Designing a minibinder against a Halococcus MarR family transcriptional regulator

Target sequence (possibly a single domain of the protein): MSDVVELGVSLLANLDDDELDLATAIDRLETVTSDPHTTRTILDTAEKRGIIERADGRIRVRSGGFVRFERDVVTREGEFTCRRCGASITTGYFVQFDAGEHGPFGSSCIRKVIGRR

Starting binder, 73 residues: DEATESFINYFKERLGFFVHRFRRKFIESNGDSNSDKAIAKYLKDRVKLYFEFFGLDDEEELEELLELIEEAV

The predicted pose of the binder on its target:
Amino acid sequence: MSDVVELGVSLLANLDDDELDLATAIDRLETVTSDPHTTRTILDTAEKRGIIERADGRIRVRSGGFVRFERDVVTREGEFTCRRCGASITTGYFVQFDAGEHGPFGSSCIRKVIGRR
Amino acid sequence: DEATESFINYFKERLGFFVHRFRRKFIESNGDSNSDKAIAKYLKDRVKLYFEFFGLDDEEELEELLELIEEAV
Repeated sequence: MSDVVELGVSLLANLDDDELDLATAIDRLETVTSDPHTTRTILDTAEKRGIIERADGRIRVRSGGFVRFERDVVTREGEFTCRRCGASITTGYFVQFDAGEHGPFGSSCIRKVIGRR
Repeated sequence: DEATESFINYFKERLGFFVHRFRRKFIESNGDSNSDKAIAKYLKDRVKLYFEFFGLDDEEELEELLELIEEAV
């Protein structure tokens, strides 16, 4: 099992949402991998583990936890490119999962990735 | 259906970013060489896989996306 797959599964296991449409799920997983085969593996693995259910073009998330922004997100100063939107940023936001750290993101993009609007 | 429409709108909105992101990665791996054909193939293959994986069964919409990819590259 690759580190990328475990990171994607951790992301899905820690979302604040109860349910996602397909586009939202893909948008978030695109920050982990740009390869549709890997995205499929992440979704298949999460489903096998009971983390998600797929139904009628939607994805239901079985609660395993959620990201607490003040505790699970760290910031770093530097020169970064946001993994979601590609913008140049000087403050990088990184979410901490058991499987590893995921980022960098700008502040608005990290909220979209973890399900906080 | 709504799932297909949602995905189509998402992909159209993000298409420029996907082209830019993959072109940057391609150049990093292969230098500044003939990348347009590789980018178009990659994005088309990706769209086809998403249609297959998520059961999006609208051939006209698929063909429209494939044409947009050619135009964007």

The site on the target combines a nonpolar patch (Leu22, Ile26, Pro36, Leu43), the acidic Asp27 and Glu30, the polar His37 and Arg40, and a loop carrying Arg84 and Cys85. The binder covers it mainly with its first two helices. Every structure and binding outcome here is computed, not measured.

1. L49F+F53Y changes the binder's second helix, where Leu49 and Phe53 both touch target Pro36 and His37, and Phe53 also meets Arg40. The candidate is predicted to match the working design, so the starting sequence stays. Phe49 now lies against target Pro36, Thr39 and Arg40, while Tyr53 reaches Leu43 and Arg54 and hydrogen-bonds to Asp44. Both leave His37, so the gains may just offset the losses.

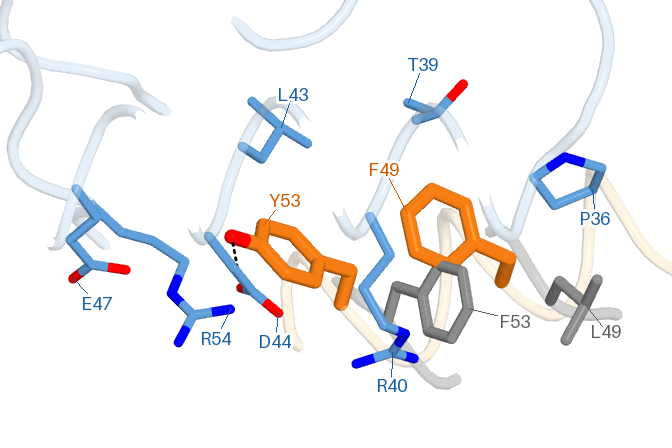
L49F+F53Y near target Pro36, Arg40 and Asp44, with old side chains gray, new ones orange and target residues blue. Here and below, any dashes link polar atoms that lie close in one sampled model; the text counts only contacts that most of the models share.

2. Y50M replaces a second-helix tyrosine that rests on target Ile26 and Pro36 and hydrogen-bonds to Glu30. Predicted binding is impaired, and no reliable pose emerges. Methionine is hydrophobic but has neither ring nor hydroxyl, so it probably cannot serve both the nonpolar patch and the acid beside it.

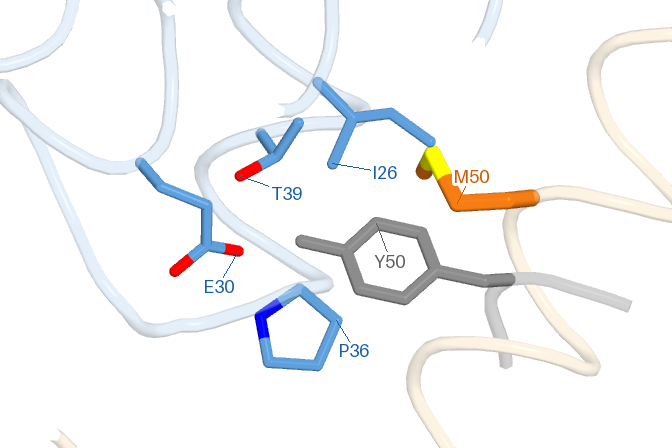
Y50M with target Ile26, Glu30 and Pro36.

3. F7W+L56I alters first-helix Phe7, which touches target Ile26, and loop residue Leu56, which touches target Leu22. With these replacements, modelled binding goes down and the placement becomes uncertain. The larger ring or the branched isoleucine may fit poorly, but either could be responsible.

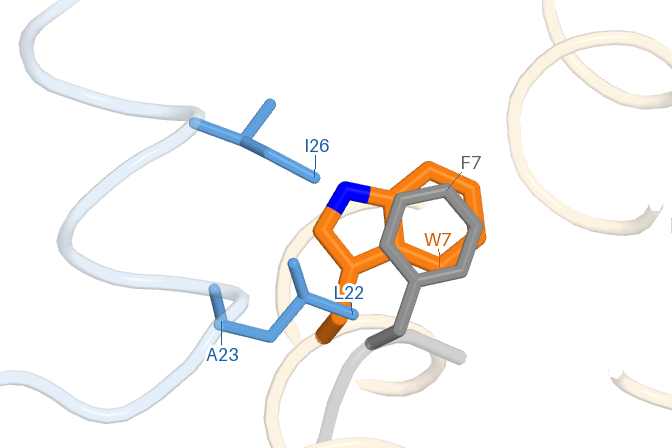
F7W, laid onto the earlier pose, by target Leu22, Ala23 and Ile26.

4. R14K+F17M changes the first helix. Binder Arg14 forms a salt bridge with target Asp27 and hydrogen-bonds to the Arg84 backbone, despite their like charges, while binder Phe17 lies against target Arg84 and Cys85. The predicted outcome is a loss of affinity, with no dependable pose. Lysine keeps the charge but may not span both partners as arginine's broad tip does. Losing the ring could matter too.

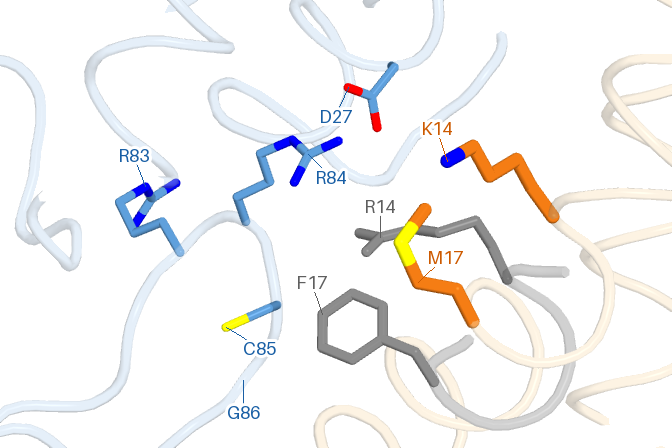
R14K+F17M with target Asp27, Arg84 and Cys85.

5. F22T replaces a first-helix residue with no lasting target contact. The candidate is predicted to outbind the working design and takes its place. Thr22 makes no steady contact either. Elsewhere, binder Arg46 takes over from Tyr42 in hydrogen-bonding to the target's Ser34 backbone, and binder Phe54 gains target Arg40. The benefit seems indirect, perhaps from how the helices settle together.

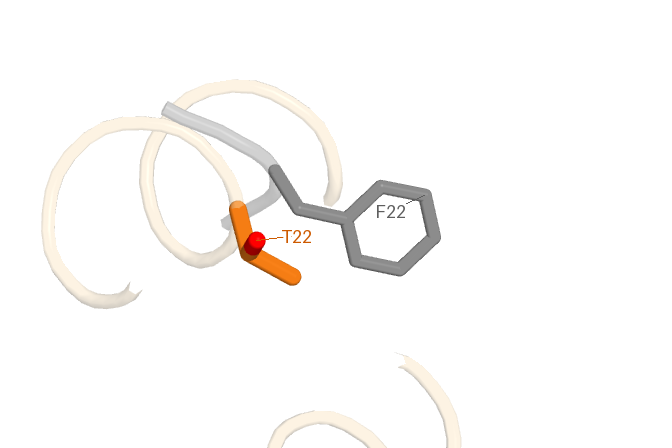
F22T, with no target residue close enough to draw.

6. R14Q+F54L changes binder Arg14, the partner of target Asp27, and second-helix Phe54, which nestles among target Leu22, Ile26, Thr39, Arg40 and Leu43. Modelled binding is severely impaired, and the binder cannot be placed with confidence. Glutamine cannot form the salt bridge and leucine fills less space, so both are plausible causes.

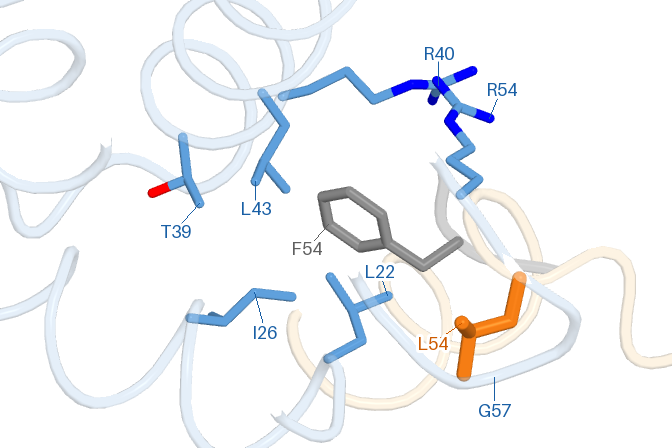
R14Q+F54L, showing Leu54 among target Leu22, Ile26, Arg40 and Leu43.

7. R46F+F54I again changes Phe54 in the nonpolar patch, along with second-helix Arg46, which pairs with target Glu30, bonds to the Ser34 backbone and touches Pro36. Predicted binding drops sharply, leaving no trustworthy pose. Phenylalanine can make neither polar bond, and isoleucine may underfill the patch.

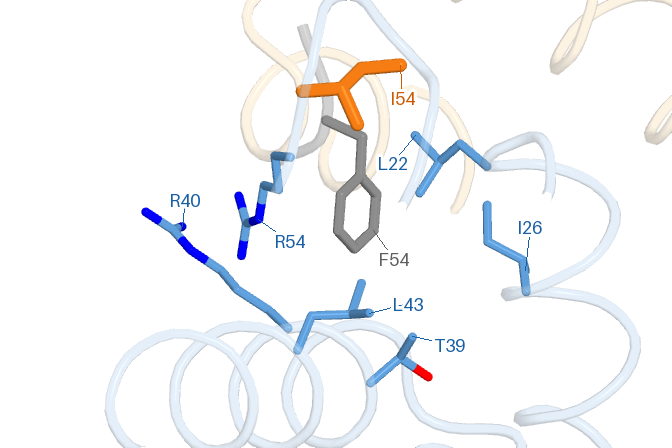
R46F+F54I, showing Ile54 near target Leu22, Ile26 and Leu43.

8. R14Y+L49N swaps the binder's arginine at target Asp27 and its leucine at target Pro36 and His37. The prediction is a large loss of affinity, with the pose unresolved. The likely costs, which cannot be separated here, are a missing charge beside the acid and a polar amide facing proline.

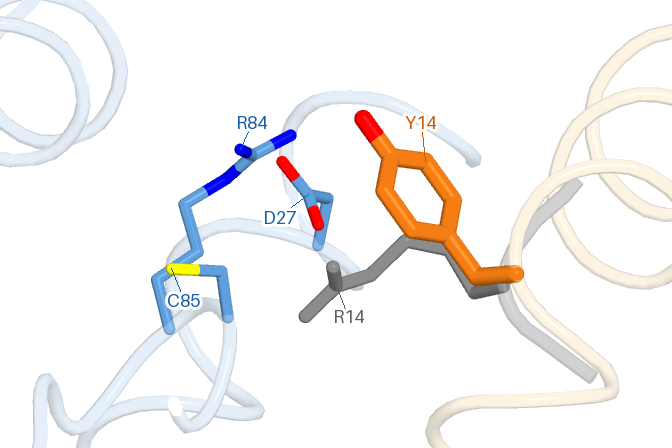
R14Y+L49N, showing Tyr14 laid onto the earlier pose by target Asp27 and Arg84.

9. A3S+R14M changes first-helix Ala3, which grazes target Gly57, and Arg14, which links target Asp27 and Arg84. The candidate is predicted to underperform the working design. Ser3 gains a hydrogen bond to the target's Asp56 backbone, but Met14 holds nothing steadily and the binder shifts. This suggests that the arginine's polar tip helps fix the pose.

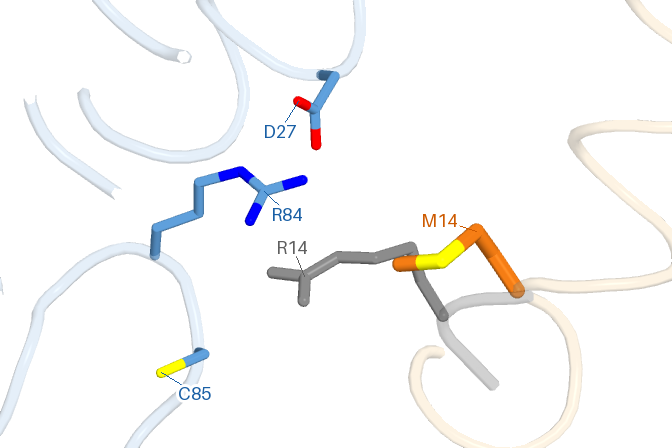
A3S+R14M, showing Met14 with target Asp27, Arg84 and Cys85.

10. F53E puts an acid in place of the binder ring that touches target Pro36, His37 and Arg40. Predicted binding is essentially unchanged, and the replacement is not kept. Glu53 hydrogen-bonds to His37 and forms a salt bridge with Arg40, but gives up Pro36. Polar bonds apparently make up for the lost ring.

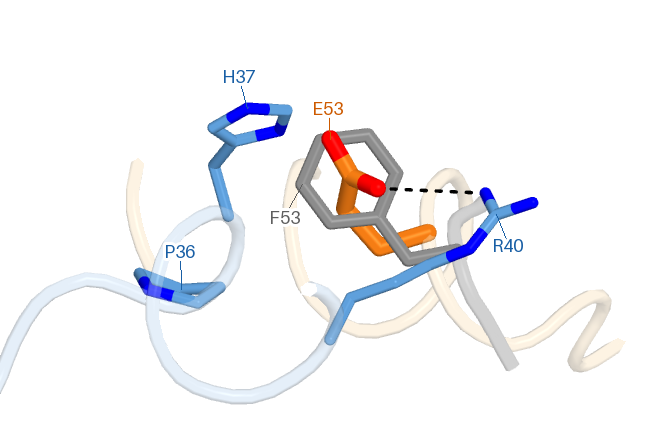
F53E with target Pro36, His37 and Arg40.

11. S6F+F53M changes first-helix Ser6, which hydrogen-bonds to target Asp21, and Phe53, at target Pro36, His37 and Arg40. Modelled binding falls steeply, and no convincing pose remains. Since position 53 tolerates other side chains, a bulky ring beside Asp21 is a reasonable suspect, though it is never tested alone.

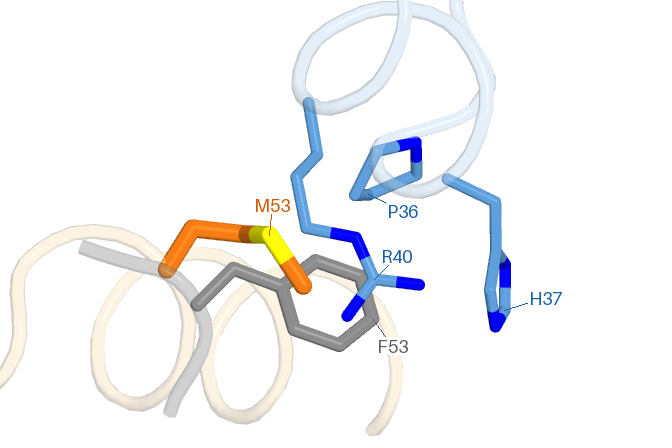
S6F+F53M, showing Met53 laid onto the earlier pose by target Pro36, His37 and Arg40.

12. Y42H+Y50M replaces two second-helix tyrosines: Tyr42 brushes target Ser34, and Tyr50 contacts target Ile26, Pro36 and Glu30. The expected outcome is a loss of affinity. His42 has no stable partner, while Met50 keeps both nonpolar contacts but loses the bond to Glu30. Together with candidate 2, this points to the tyrosine's hydroxyl being useful.

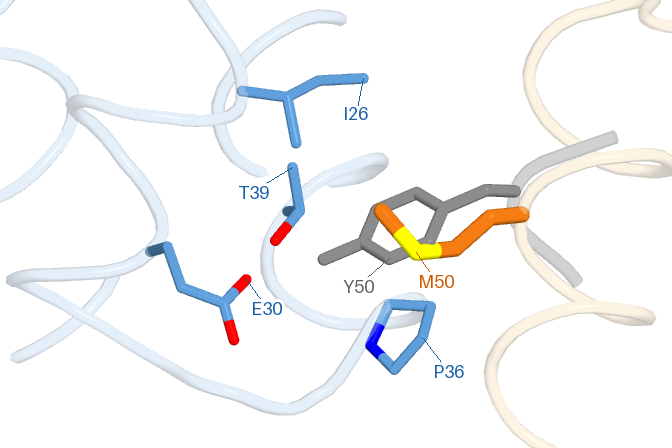
Y42H+Y50M, showing Met50 with target Ile26, Glu30 and Pro36.

13. R46K+F53E changes binder Arg46, at target Glu30, Ser34 and Pro36, and Phe53, at target Pro36, His37 and Arg40. The candidate is predicted to outbind the working design, and both replacements carry forward. Lys46 keeps all the arginine's partners, Glu53 bonds to His37 and Arg40, and binder Phe18 now reaches target Glu30. F53E alone was neutral, so the gain presumably needs the lysine, though the contacts do not show why.

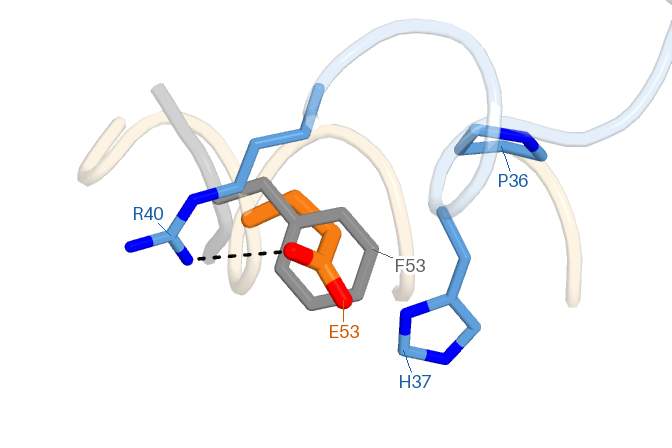
R46K+F53E, showing Glu53 with target Pro36, His37 and Arg40.

14. K46A trims the binder lysine that bonds to target Glu30 and Ser34 and leans on Pro36. Predicted binding is badly impaired. Ala46 only skims Pro36, and both polar bonds are gone. This single replacement is good evidence that the position needs a long, positive side chain.

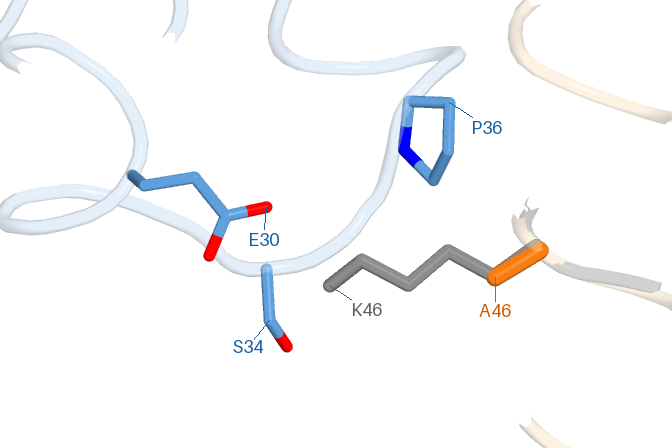
K46A with target Glu30, Ser34 and Pro36.

15. E53L removes the binder acid that engages target His37 and Arg40. With this replacement, computed binding goes down. Leu53 sits against target Arg40 and Leu43, and its backbone bonds to Arg54. The extra nonpolar contact apparently does not repay the lost salt bridge and His37 bond.

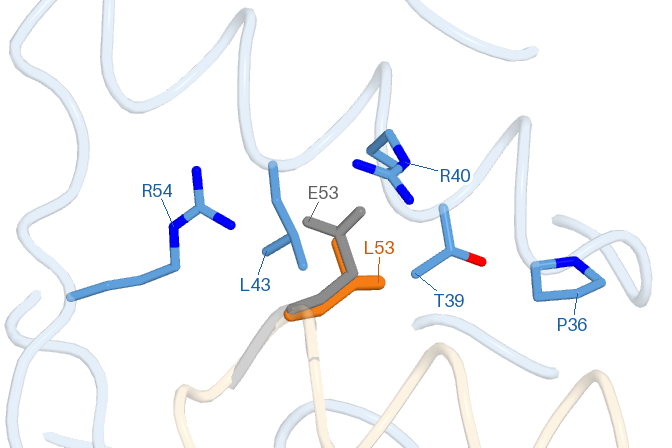
E53L near target Arg40, Leu43 and Arg54, with the old binder laid onto the new pose.

16. E53F restores the original ring in place of that same partner of target His37 and Arg40. The predicted result is a loss of affinity. Phe53 touches target Pro36, Thr39, Arg40 and Leu43, while binder Phe54 loses Thr39 and Arg40. Glutamate and phenylalanine tied alongside Arg46, so the acid's advantage seems to depend on Lys46.

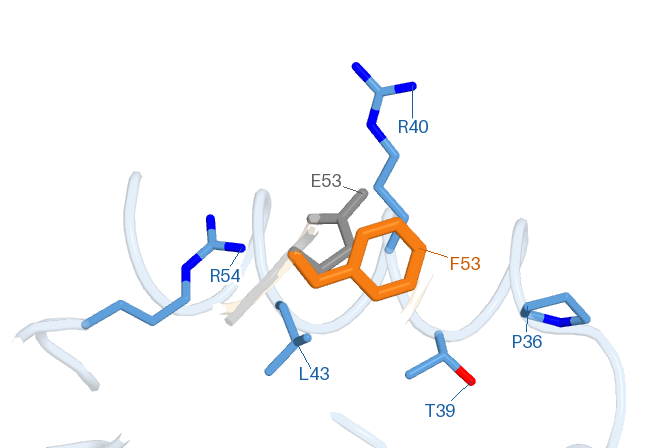
E53F near target Pro36, Thr39, Arg40 and Leu43, with the old binder laid onto the new pose.

17. H20R+A72S changes first-helix His20 and third-helix Ala72, neither of which has a steady target contact. The candidate is predicted to outbind the working design and replaces it. Arg20 just reaches target Cys85, and Ser72 has no lasting partner. The contacts do not explain the gain, and neither replacement can take the credit alone.

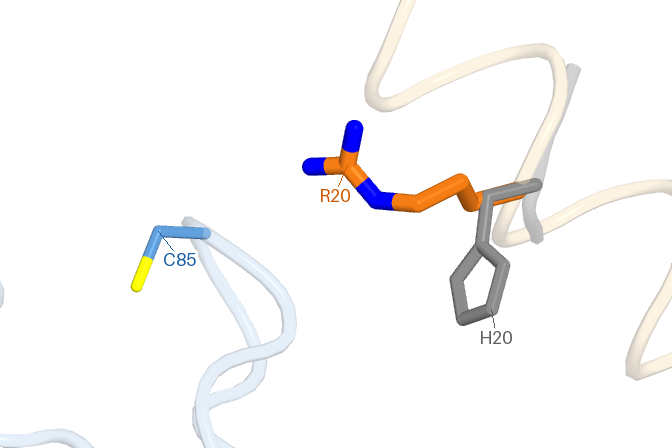
H20R+A72S, showing Arg20 near target Cys85.

The best design overall carries H20R+F22T+R46K+F53E+A72S. It is predicted to bind far better than the starting binder, with a confidently modelled interface.

Final sequence: DEATESFINYFKERLGFFVRRTRRKFIESNGDSNSDKAIAKYLKDKVKLYFEEFGLDDEEELEELLELIEESV

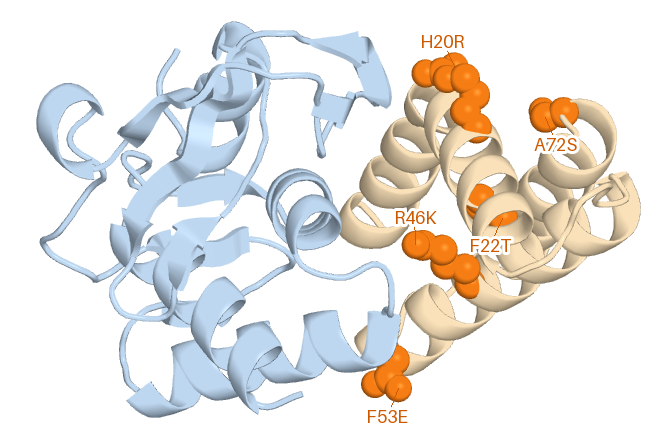
The final complex, with the target pale blue, the binder pale orange and side chains that differ from the start as orange spheres.

For this target, the predictions favor a nonpolar center bordered by matched charges. In the center, binder Phe54 fills the patch around target Leu22 and Leu43, Phe7 and Tyr10 cover Ile26, and Leu49 touches Pro36. Binder Tyr50 bridges the two kinds of surface, with its ring on target Ile26 and Pro36 and its hydroxyl on Glu30.

At the border, the predictions favor binder Arg14 facing target Asp27, Lys46 facing Glu30 and, paired with that lysine, Glu53 facing His37 and Arg40. Binder Arg21 also pairs with target Glu30, though it is never varied. Binder Ser6 bonds to target Asp21, and Phe17 covers the Arg84 loop.

The clearest things to avoid are alanine at binder position 46, methionine at 50 and, with Lys46 present, leucine or phenylalanine at 53. Every candidate that replaces Arg14 or Phe54 also has weaker predicted binding, though always alongside a second replacement. Positions with no steady target contact are still worth exploring, as F22T shows.